# Edits to an antibody Fv against a YbhB/YbcL family protein

The target was a YbhB/YbcL family Raf kinase inhibitor-like protein from Pseudomonadota.

Target sequence: MTPQVFADSPPVKKVYDTIVLHSASLSQNATIDNKQVYKGFGCEGENLSPQISWEGIPAEAKSLALTYYDPDAPSGSGWWHWTVFNIPTSVAEIPEGVSGTDAMPKGAIEGRTDFGESKFGGSCPPVGDKPHRYFLTLHALDVEKLDLDAHAPGAMVGYFINAHSLGQAQIMAVYGR

Starting Fv, numbered sequentially along each chain: VH: QVQLVQSGAEVKKPGSSVKVSCKASGGIDRYFSISWVRQAPGQGLEWMGWIIIGYSFKNYAQKFQGRVIITADESSNTAYMELNSLKSEDTAVYYCAKLVDYYSIFEDDLDDDDIDIWGQGTMVTVSS VL: DIVLTQTPLSLPVSLGDQASISCRSSQSVVGYYGMSTFHWYLQKPGQSPKLLIYKISNRASGVPDRFSGSGSGTDFTLKISRVEAEDLGVYFCSQVAHPNIATFGAGTKLELK

In silico complex, binder last:
């Protein structure tokens, strides 16, 4: 496929597939460990943010963003468990359990989750549901900063990430109770 | 104290469009949200959609998808609701409101900033 | 997708009566994480609606203690221990689904016999 730039239309963004995402906390198609299970609403997890590291960020990227999203929540718009944006492209890892602490990358902002707090909220699907899918996604963005702050709701953060995404990589894990 | 003031009543013909304005005064932050809710004569309340004024981030009720356009002008703190292809059943009072949001479920009590705020309503009459 | 069904649609009373209004949800409105999104509104004649009870049982600021809300799951009740003239109007139940999708009942008109 050879994309073309239209002479009298806005520039067409390239979509890169070079990003590789790794996690010591979450594995593709694996059941989520108690470490990444929520503490509250009947769940007794440790609520630790997952370790994530990456490589293959396009040279055109000006910032990175991370989301943790459950599309299977019966809320009509899924459940945004974690958003992190304005991550500097010099950063290649977020250690386990650093959400809500000064150990988060400098410049990065954690948005408001659907639990109402601006920090990681672990898995806690309704008892008896089929296991829910949880997507940990890293995006490379074409802007240095999103004009959002920690009060931005997850769906809004996701909307602006998608408007600026140059490419992504994700890990999908599952949890049921 | 935030107040919501709406544009005046309108009489419209079937097939036309109406655009109702809602100005927020009294100081709002960039995440201030407005819902549009209508009430036909003698009927209940029907939610149409909402918008975050500072970012023009919006959603529509499925029933109105394709007919309603909700917009905002951050510089004037004004939201707009435009309803197209008007029919006689669209005759109603149209309210803008700051409703108690979903995240209030995490609060023990509502404070003055969490209380609902309603505009005065705008009567739209659709008749030939 | 949630439908709220109020009964009765009209409730004639004498001043001083106890009044009871029911609202039934087609699905549980206690959120799937156990959190409540259920509210009651009062619309007095010629006025916009106004929050009366939030999160099932909490009175909004300025609401007299003769108003009480109760319920769980799909069944909810608003009670007025002694109706006063200022209580006349239309009562709506409501719920808010994530992220901020509101649903209203059809209303119950509280009116004098």
């Amino acid at each position: 496929m050879t994309p073309q730039v239209f002479a009298d239309s806005p520039p067409v963004k390239k979509v890169y597939d070079t990003i590789v995402l790794h996690s010591a906390s979450l594995s593709q198609n694996a059941t989520i460990d108690n470490k990444q299970v929520y503490k509250g609403f009947g769940c007794e997890g440790e609520n630790l943010s997952p370790q994530i590291s990456w490589e293959g960020i396009p040279a055109e990227a000006k910032s990175l963003a991370l989301t943790y999203y459950d599309p299977d929540a019966p809320s009509g718009s899924g459940w945004w468990h974690w958003t992190v944006f304005n991550i500097p492209t010099s950063v290649a890892e977020i250690p386990e359990g650093v959400s809500g602490t000064d150990a988060m990358p400098k410049g990065a902002i954690e948005g408001r989750t659907d639990f109402g707090e601006s920090k990681f909220g672990g898995s806690c699907p309704p008892v008896g549901d089929k296991p829910h899918r949880y997507f940990l996604t890293l995006h490379a963005l074409d802007v240095e900063k999103l004009d959002l702050d920690a009060h931005a709701p997850g769906a809004m953060v996701g909307y602006f990430i998608n408007a600026h995404s140059l490419g992504q990589a994700q890990i999908m894990a599952v949890y049921g109770r | 104290q935030v107040q919501l003031v709406q544009s005046g009543a309108e009489v419209k013909k079937p097939g036309s469009s109406v655009k109702v304005s809602c100005k927020a005064s009294g100081g709002i932050d960039r995440y201030f949200s407005i819902s549009w809710v209508r009430q036909a004569p003698g009927q209940g309340l029907e939610w149409m959609g909402w918008i975050i004024i500072g970012y023009s981030f919006k959603n529509y009720a499925q029933k109105f998808q394709g007919r309603v356009i909700i917009t905002a002008d951050e510089s004037s703190n004004t939201a707009y609701m435009e309803l197209n292809s008007l029919k006689s059943e669209d005759t109603a009072v149209y309210y803008c409101a700051k409703l108690v949001d979903y995240y209030s479920i995490f609060e023990d009590d509502l404070d003055d900033d969490d209380i609902d705020i309603w505009g005065q309503g705008t009567m739209v009459t659709v008749s030939s | 997708d949630i439908v709220l069904t109020q009964t009765p649609l009209s409730l004639p009373v004498s001043l001083g009566d106890q009044a009871s209004i029911s609202c039934r949800s087609s699905q549980s409105v206690v959120g799937y994480y156990g959190m409540s999104t259920f509210h009651w509104y009062l619309q007095k004649p010629g006025q916009s609606p106004k929050l009366l009870i939030y999160k099932i049982s909490n009175r909004a600021s300025g609401v007299p203690d003769r108003f009480s809300g109760s319920g769980s799951g799909t069944d909810f009740t608003l009670k007025i221990s002694r109706v006063e003239a200022e209580d006349l109007g239309v009562y709506f139940c409501s719920q808010v689904a994530h992220p901020n999708i509101a649903t209203f009942g059809a209303g119950t008109k509280l009116e004098l016999k």

All structures and binding effects described here were predicted by computation, and none was measured experimentally.

## Heavy-chain Y103W

Heavy-chain Y103W, in CDR-H3, scored below the starting design, which remained the reference. The tyrosine lay against target R112, D114 and G116 and hydrogen-bonded to D114. Tryptophan kept that bond but exchanged G116 for P153, and heavy-chain F106 also lost contact with G116. The larger ring may have fitted this target loop less well.

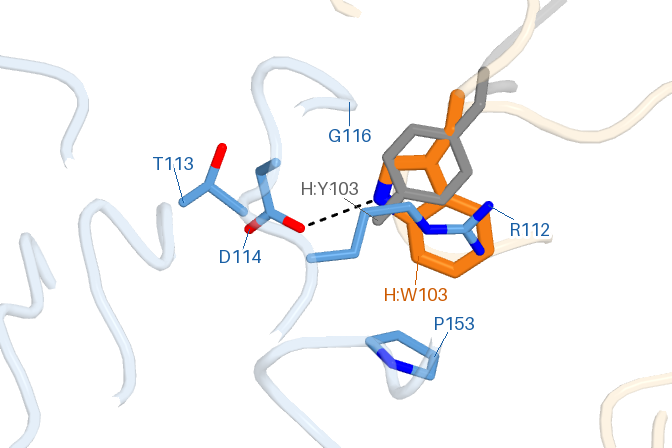
Heavy-chain Y103W near target R112, D114, G116 and P153, with the old side chain in gray, the new one in orange and target residues in blue. Each close-up shows one of several predicted models, with close polar atoms joined by dashes; some don't hold up in repeat predictions, and the text doesn't count them.

## Light-chain Y32V and H98K

Light-chain Y32V and H98K together were expected to enhance affinity, and this variant became the reference. In CDR-L3, H98 had contacted target S75 and hydrogen-bonded to S77 and D114. K98 formed a salt bridge with D114, hydrogen-bonded to S75, S77 and the G78 backbone, and lay against W79. In CDR-L1, Y32 had covered target A73, P74, W79 and P126, whereas valine only grazed W79. Heavy-chain Y103 also lost contact with D114. A flexible, positive side chain plausibly suited this oxygen-rich site, but neither edit was tested alone.

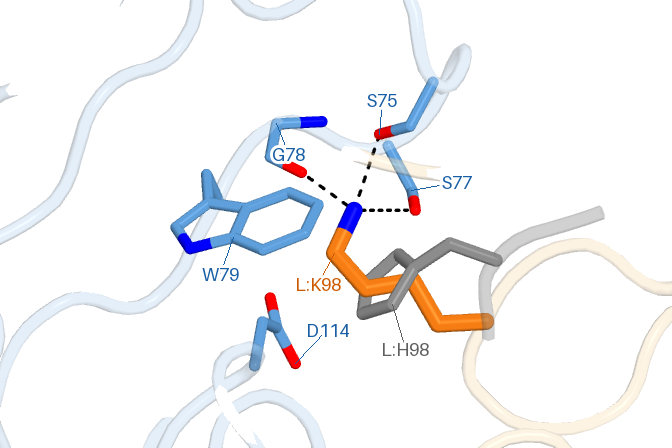
Light-chain H98K with target S75, S77, G78, W79 and D114.

## Heavy-chain Y31L and Y103R with light-chain Y33N

The calculation strongly disfavored heavy-chain Y31L and Y103R combined with light-chain Y33N. In the reference, heavy-chain Y31 (CDR-H1) hydrogen-bonded to target D149 and touched H151, A152 and M156, while Y103 met R112, G116 and P153. Light-chain Y33 (CDR-L1) rested against target W79 and C124–P126, with a hydrogen bond to the C124 backbone. The variant could not be placed reliably, and the loss of aromatic surface across these loops could not be traced to one edit.

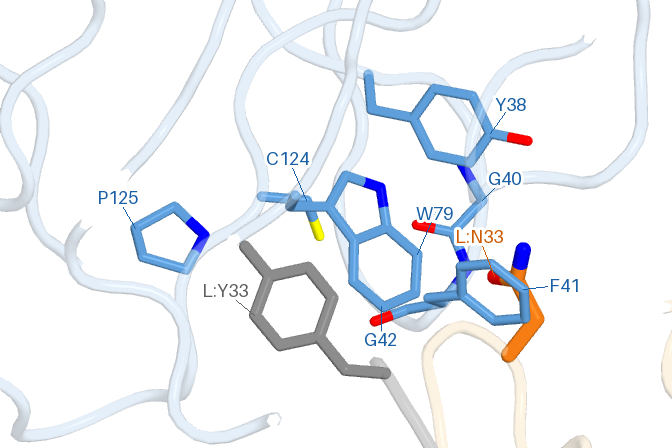
Light-chain Y33N laid onto the reference pose, near target F41, W79, C124 and P125.

## Heavy-chain Y31F, F57L and F106L

Heavy-chain Y31F, F57L and F106L together scored far below the reference. Y31F removed the hydroxyl available to target D149. The leucines replaced rings that had rested on the target helix at A155, M156 and Y159 (F57, CDR-H2) and on the target loop at D114–G116 (F106, CDR-H3). All the edits preserved hydrophobic character, yet no dependable binding mode emerged, suggesting that shape or hydrogen bonding also mattered.

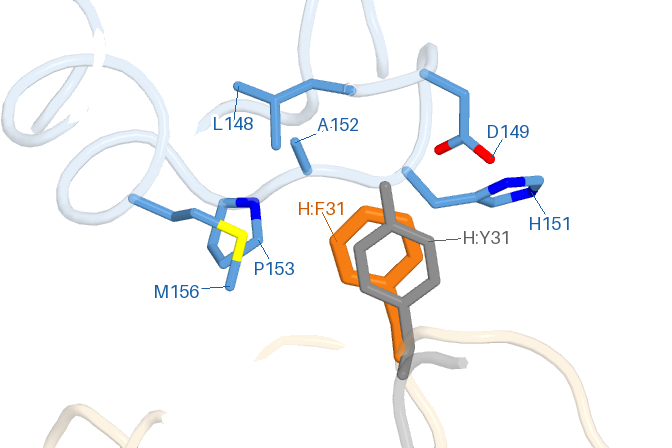
Heavy-chain Y31F near target D149, H151, A152 and M156.

## Heavy-chain F57L and Y103W with light-chain Y33M

Combining heavy-chain F57L and Y103W with light-chain Y33M was predicted to be very harmful. The edits altered contacts with the target helix, the R112–G116 loop and the surface around W79 and C124, and the resulting complex was too uncertain to interpret. Y103W had already been disfavored in the starting design, but its share here was unknown.

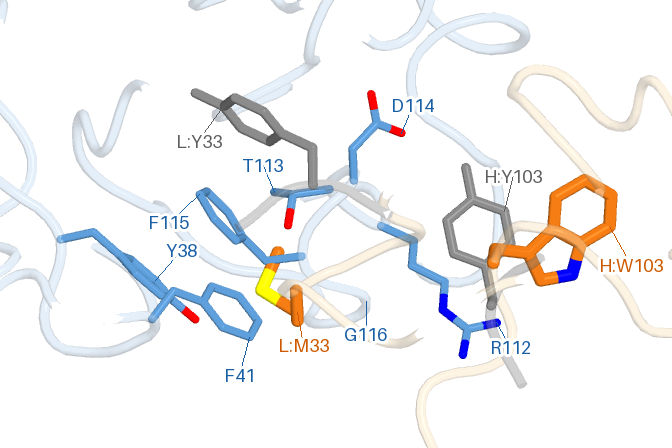
Light-chain Y33M and heavy-chain Y103W laid onto the reference pose, near target F41 and R112–G116.

## Heavy-chain Y31H

Heavy-chain Y31H was favored by the calculation and was carried into the new reference. Histidine kept a hydrogen bond to target D149 and the contacts with H151 and A152. It gave up tyrosine's bond to the D149 backbone and its contact with M156, which heavy-chain I52 now touched. A smaller polar ring may have satisfied the aspartate while letting CDR-H2 settle against the methionine.

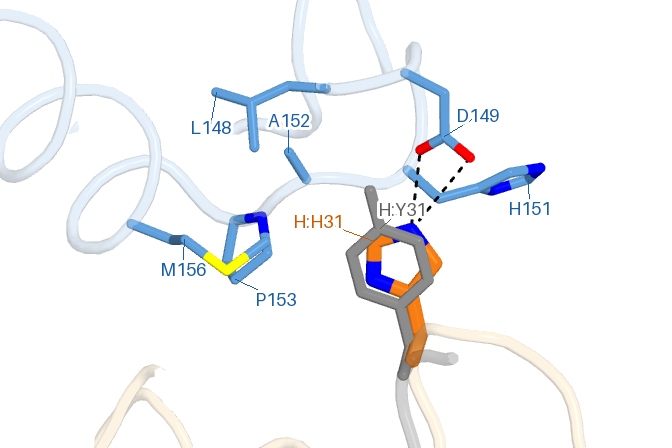
Heavy-chain Y31H with target D149, H151, A152 and M156.

## Light-chain Y33R

Light-chain Y33R was expected to reduce affinity and was not kept. In the updated reference, the tyrosine sat among target F41, W79, F115 and C124. Arginine retained only F41, probably because a long, charged side chain was a poor match for this largely aromatic patch.

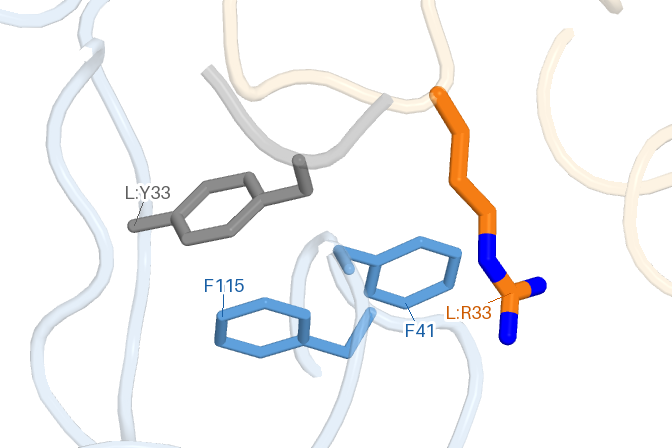
Light-chain Y33R near target F41 and F115, with the reference binder laid onto the variant's pose.

## Heavy-chain Y103H and light-chain Y33F

Heavy-chain Y103H paired with light-chain Y33F scored far below the reference. Histidine offered a smaller ring to target R112, G116 and P153, while phenylalanine kept the ring that had faced F41, W79, F115 and C124. The model found no convincing arrangement, and the two effects could not be separated.

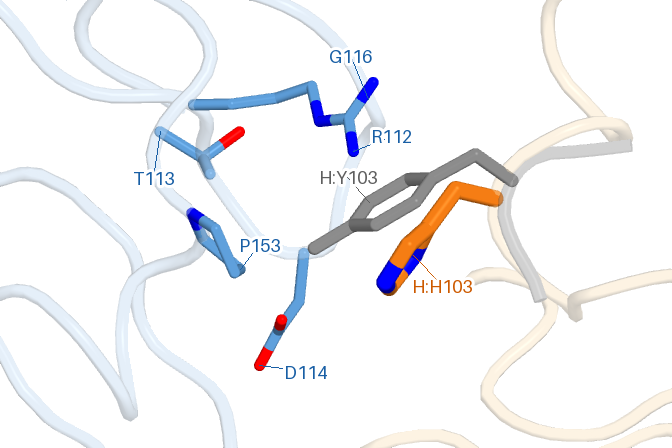
Heavy-chain Y103H laid onto the reference pose, near target R112, D114, G116 and P153.

## Light-chain Y33D

Light-chain Y33D was strongly disfavored by the calculation. No trustworthy structure was obtained. With the rest of CDR-L1 unchanged, a short carboxylate would presumably have covered little of target F41, W79, F115 and C124, and would have been costly to bury there.

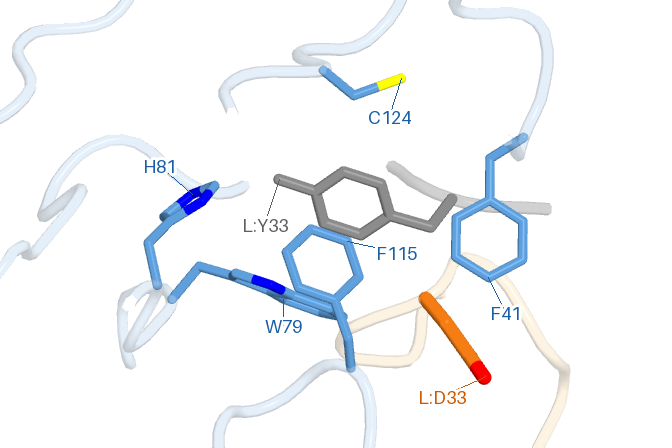
Light-chain Y33D laid onto the reference pose, near target F41, W79, F115 and C124.

## Heavy-chain F57I

Heavy-chain F57I was expected to reduce affinity sharply, and the binder's position became uncertain. Phenylalanine had spanned target A155, M156 and Y159. Isoleucine is shorter and branches near the backbone, so it may have been unable to lie across the helix as a flat ring could. The earlier variants containing F57L were consistent with this reading.

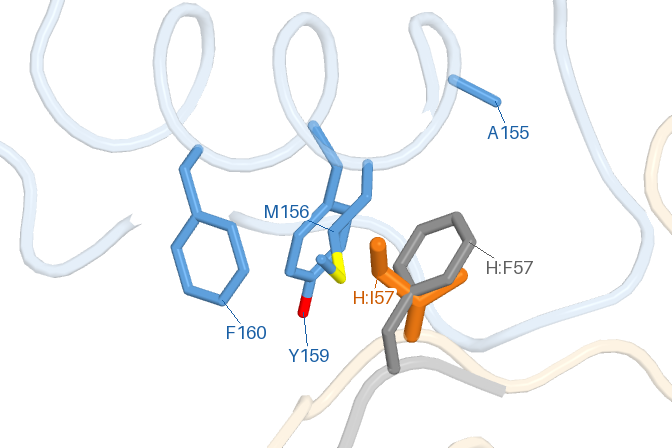
Heavy-chain F57I laid onto the reference pose, beside target A155, M156, Y159 and F160.

## Light-chain Y33F

On its own, light-chain Y33F was predicted to be very harmful and gave no reliable complex. Only the hydroxyl was removed, and Y33 made no hydrogen bond to the target in this reference, so the contacts did not explain the result. This edit could have sufficed for the earlier loss alongside heavy-chain Y103H.

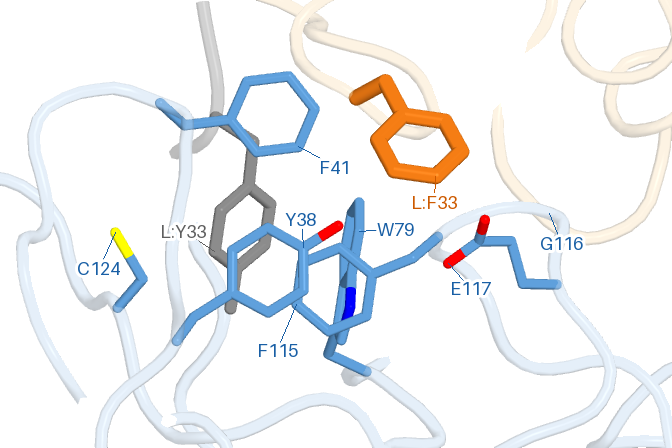
Light-chain Y33F laid onto the reference pose, near target F41, W79, F115 and C124.

## Heavy-chain Y102F, Y103N and F106V

The heavy-chain combination Y102F, Y103N and F106V scored far below the reference. Y102 had hydrogen-bonded to the backbone of target D114, Y103 had met R112, G116 and P153, and F106 had covered F115 and G116. The variant lacked a well-defined binding mode, possibly because CDR-H3 lost a hydroxyl and much of its ring surface at once.

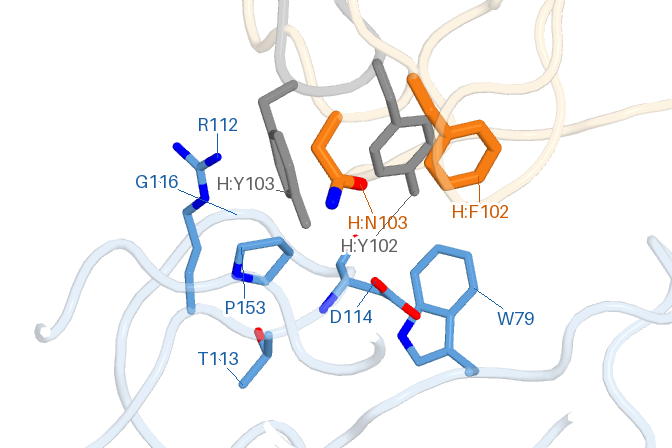
Heavy-chain Y102F and Y103N laid onto the reference pose, near target W79, R112, D114 and G116.

## Heavy-chain Y102F

The calculation also strongly disfavored heavy-chain Y102F alone. Phenylalanine lacks the hydroxyl that presumably bonded to the target D114 backbone, and the Fv could no longer be positioned with confidence. That bond may have helped to fix CDR-H3 against the target loop.

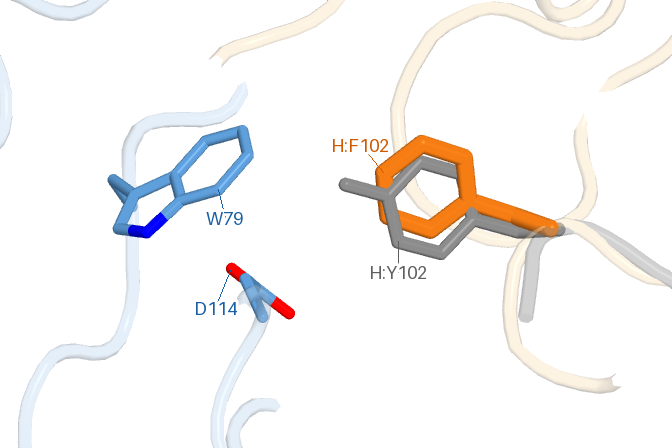
Heavy-chain Y102F laid onto the reference pose, near target W79 and D114.

## Heavy-chain F106S

For heavy-chain F106S, a large drop in affinity was expected. The ring had rested on target F115 and G116, where glycine's lack of a side chain allows close approach. A small, polar serine probably left that surface uncovered, although the modelled complex was too uncertain to show this.

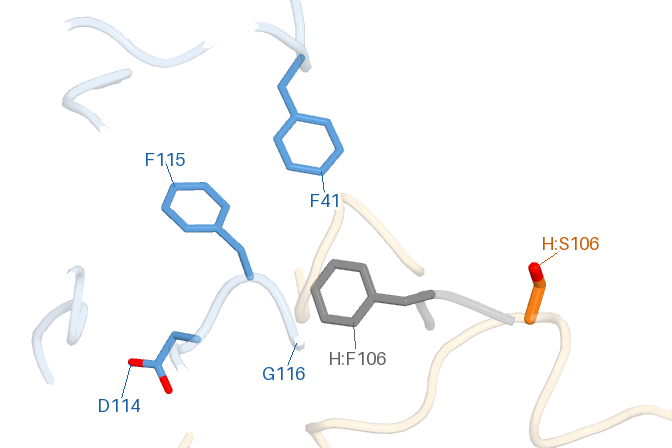
Heavy-chain F106S laid onto the reference pose, near target F41, D114, F115 and G116.

## Heavy-chain R30N and K58W

Heavy-chain R30N with K58W was predicted to be very harmful. R30, in CDR-H1, had formed a salt bridge with target D147, whereas K58, in CDR-H2, had only brushed target A7. No credible placement was found. Losing the charge pair was a plausible cause, but the bulky tryptophan could also have contributed.

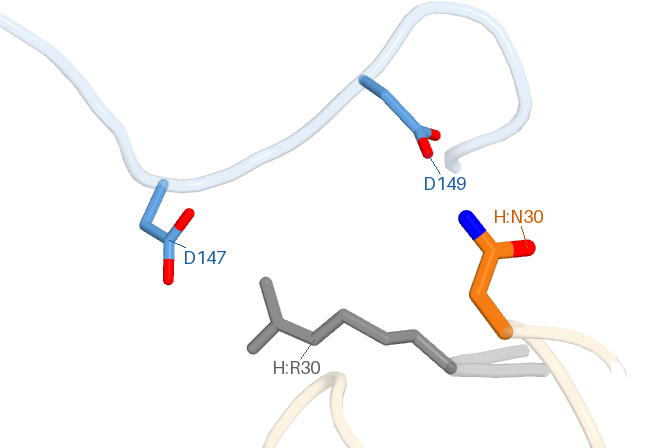
Heavy-chain R30N laid onto the reference pose, near target D147 and D149.

## Light-chain V30D, Y33D and G34F

Light-chain V30D, Y33D and G34F together scored above the reference and replaced it. Position 30 made no consistent target contact before or after. Whereas Y33 had faced target F41, W79, F115 and C124, D33 lay against A73, P74 and P126 and hydrogen-bonded to H132, despite the nearby negative charge of D70. F34 met target P74 and S75, where glycine had made no stable contact. Light-chain V32 gained target C124, and light-chain M35 gained W79.

Because Y33D alone had been strongly disfavored, its effect depended on one or both accompanying edits. CDR-L1 appeared to have rearranged, giving the aspartate a polar partner while its neighbors covered part of the nonpolar patch.

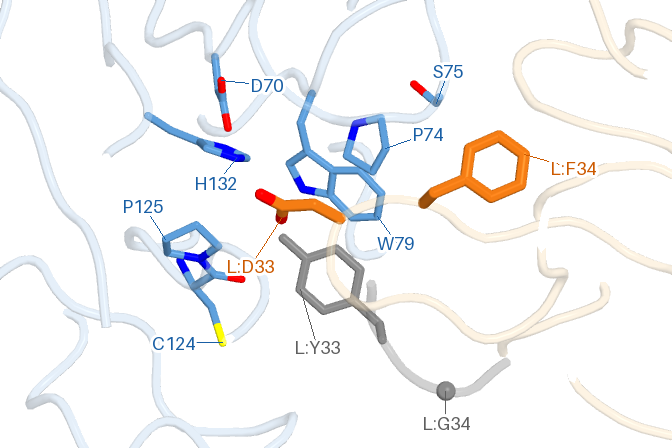
Light-chain Y33D and G34F near target D70, P74, S75, W79 and H132, with the preceding binder laid onto the variant's pose.

## The final design

The best design carried heavy-chain Y31H and light-chain V30D, Y32V, Y33D, G34F and H98K. It scored far above the starting design, and its interface was predicted with confidence.

Final sequences: VH: QVQLVQSGAEVKKPGSSVKVSCKASGGIDRHFSISWVRQAPGQGLEWMGWIIIGYSFKNYAQKFQGRVIITADESSNTAYMELNSLKSEDTAVYYCAKLVDYYSIFEDDLDDDDIDIWGQGTMVTVSS VL: DIVLTQTPLSLPVSLGDQASISCRSSQSVDGVDFMSTFHWYLQKPGQSPKLLIYKISNRASGVPDRFSGSGSGTDFTLKISRVEAEDLGVYFCSQVAKPNIATFGAGTKLELK

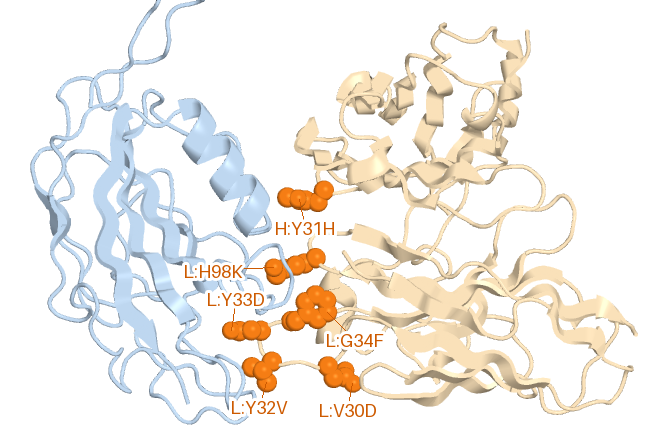
The final complex, with the target in pale blue, the binder in pale orange and side chains that differ from the start as orange spheres.

## What the predictions favored for this target

On the heavy chain, the predictions favored an aromatic ring at 57 against target A155, M156 and Y159, a small hydrogen-bonding ring at 31 beside D149, and Y102, Y103 and F106 along the R112–G116 loop. Heavy-chain I52 and Y55 also covered the target helix but were never varied. Heavy-chain R30 paired with target D147, though its contribution was not isolated.

On the light chain, the favored design placed lysine at 98 among target S75, S77, G78 and D114. Its CDR-L1 worked as a set, with nonpolar V32, F34 and M35 over target F41, P74, W79, C124 and P126, and D33 beside H132.

The predictions argued against replacing the rings of heavy-chain F57 or F106 with smaller side chains, removing the Y102 hydroxyl, or enlarging Y103 to tryptophan. Every lone substitution tried at light-chain Y33 was disfavored, and aspartate was favored there only when nearby loop residues changed with it.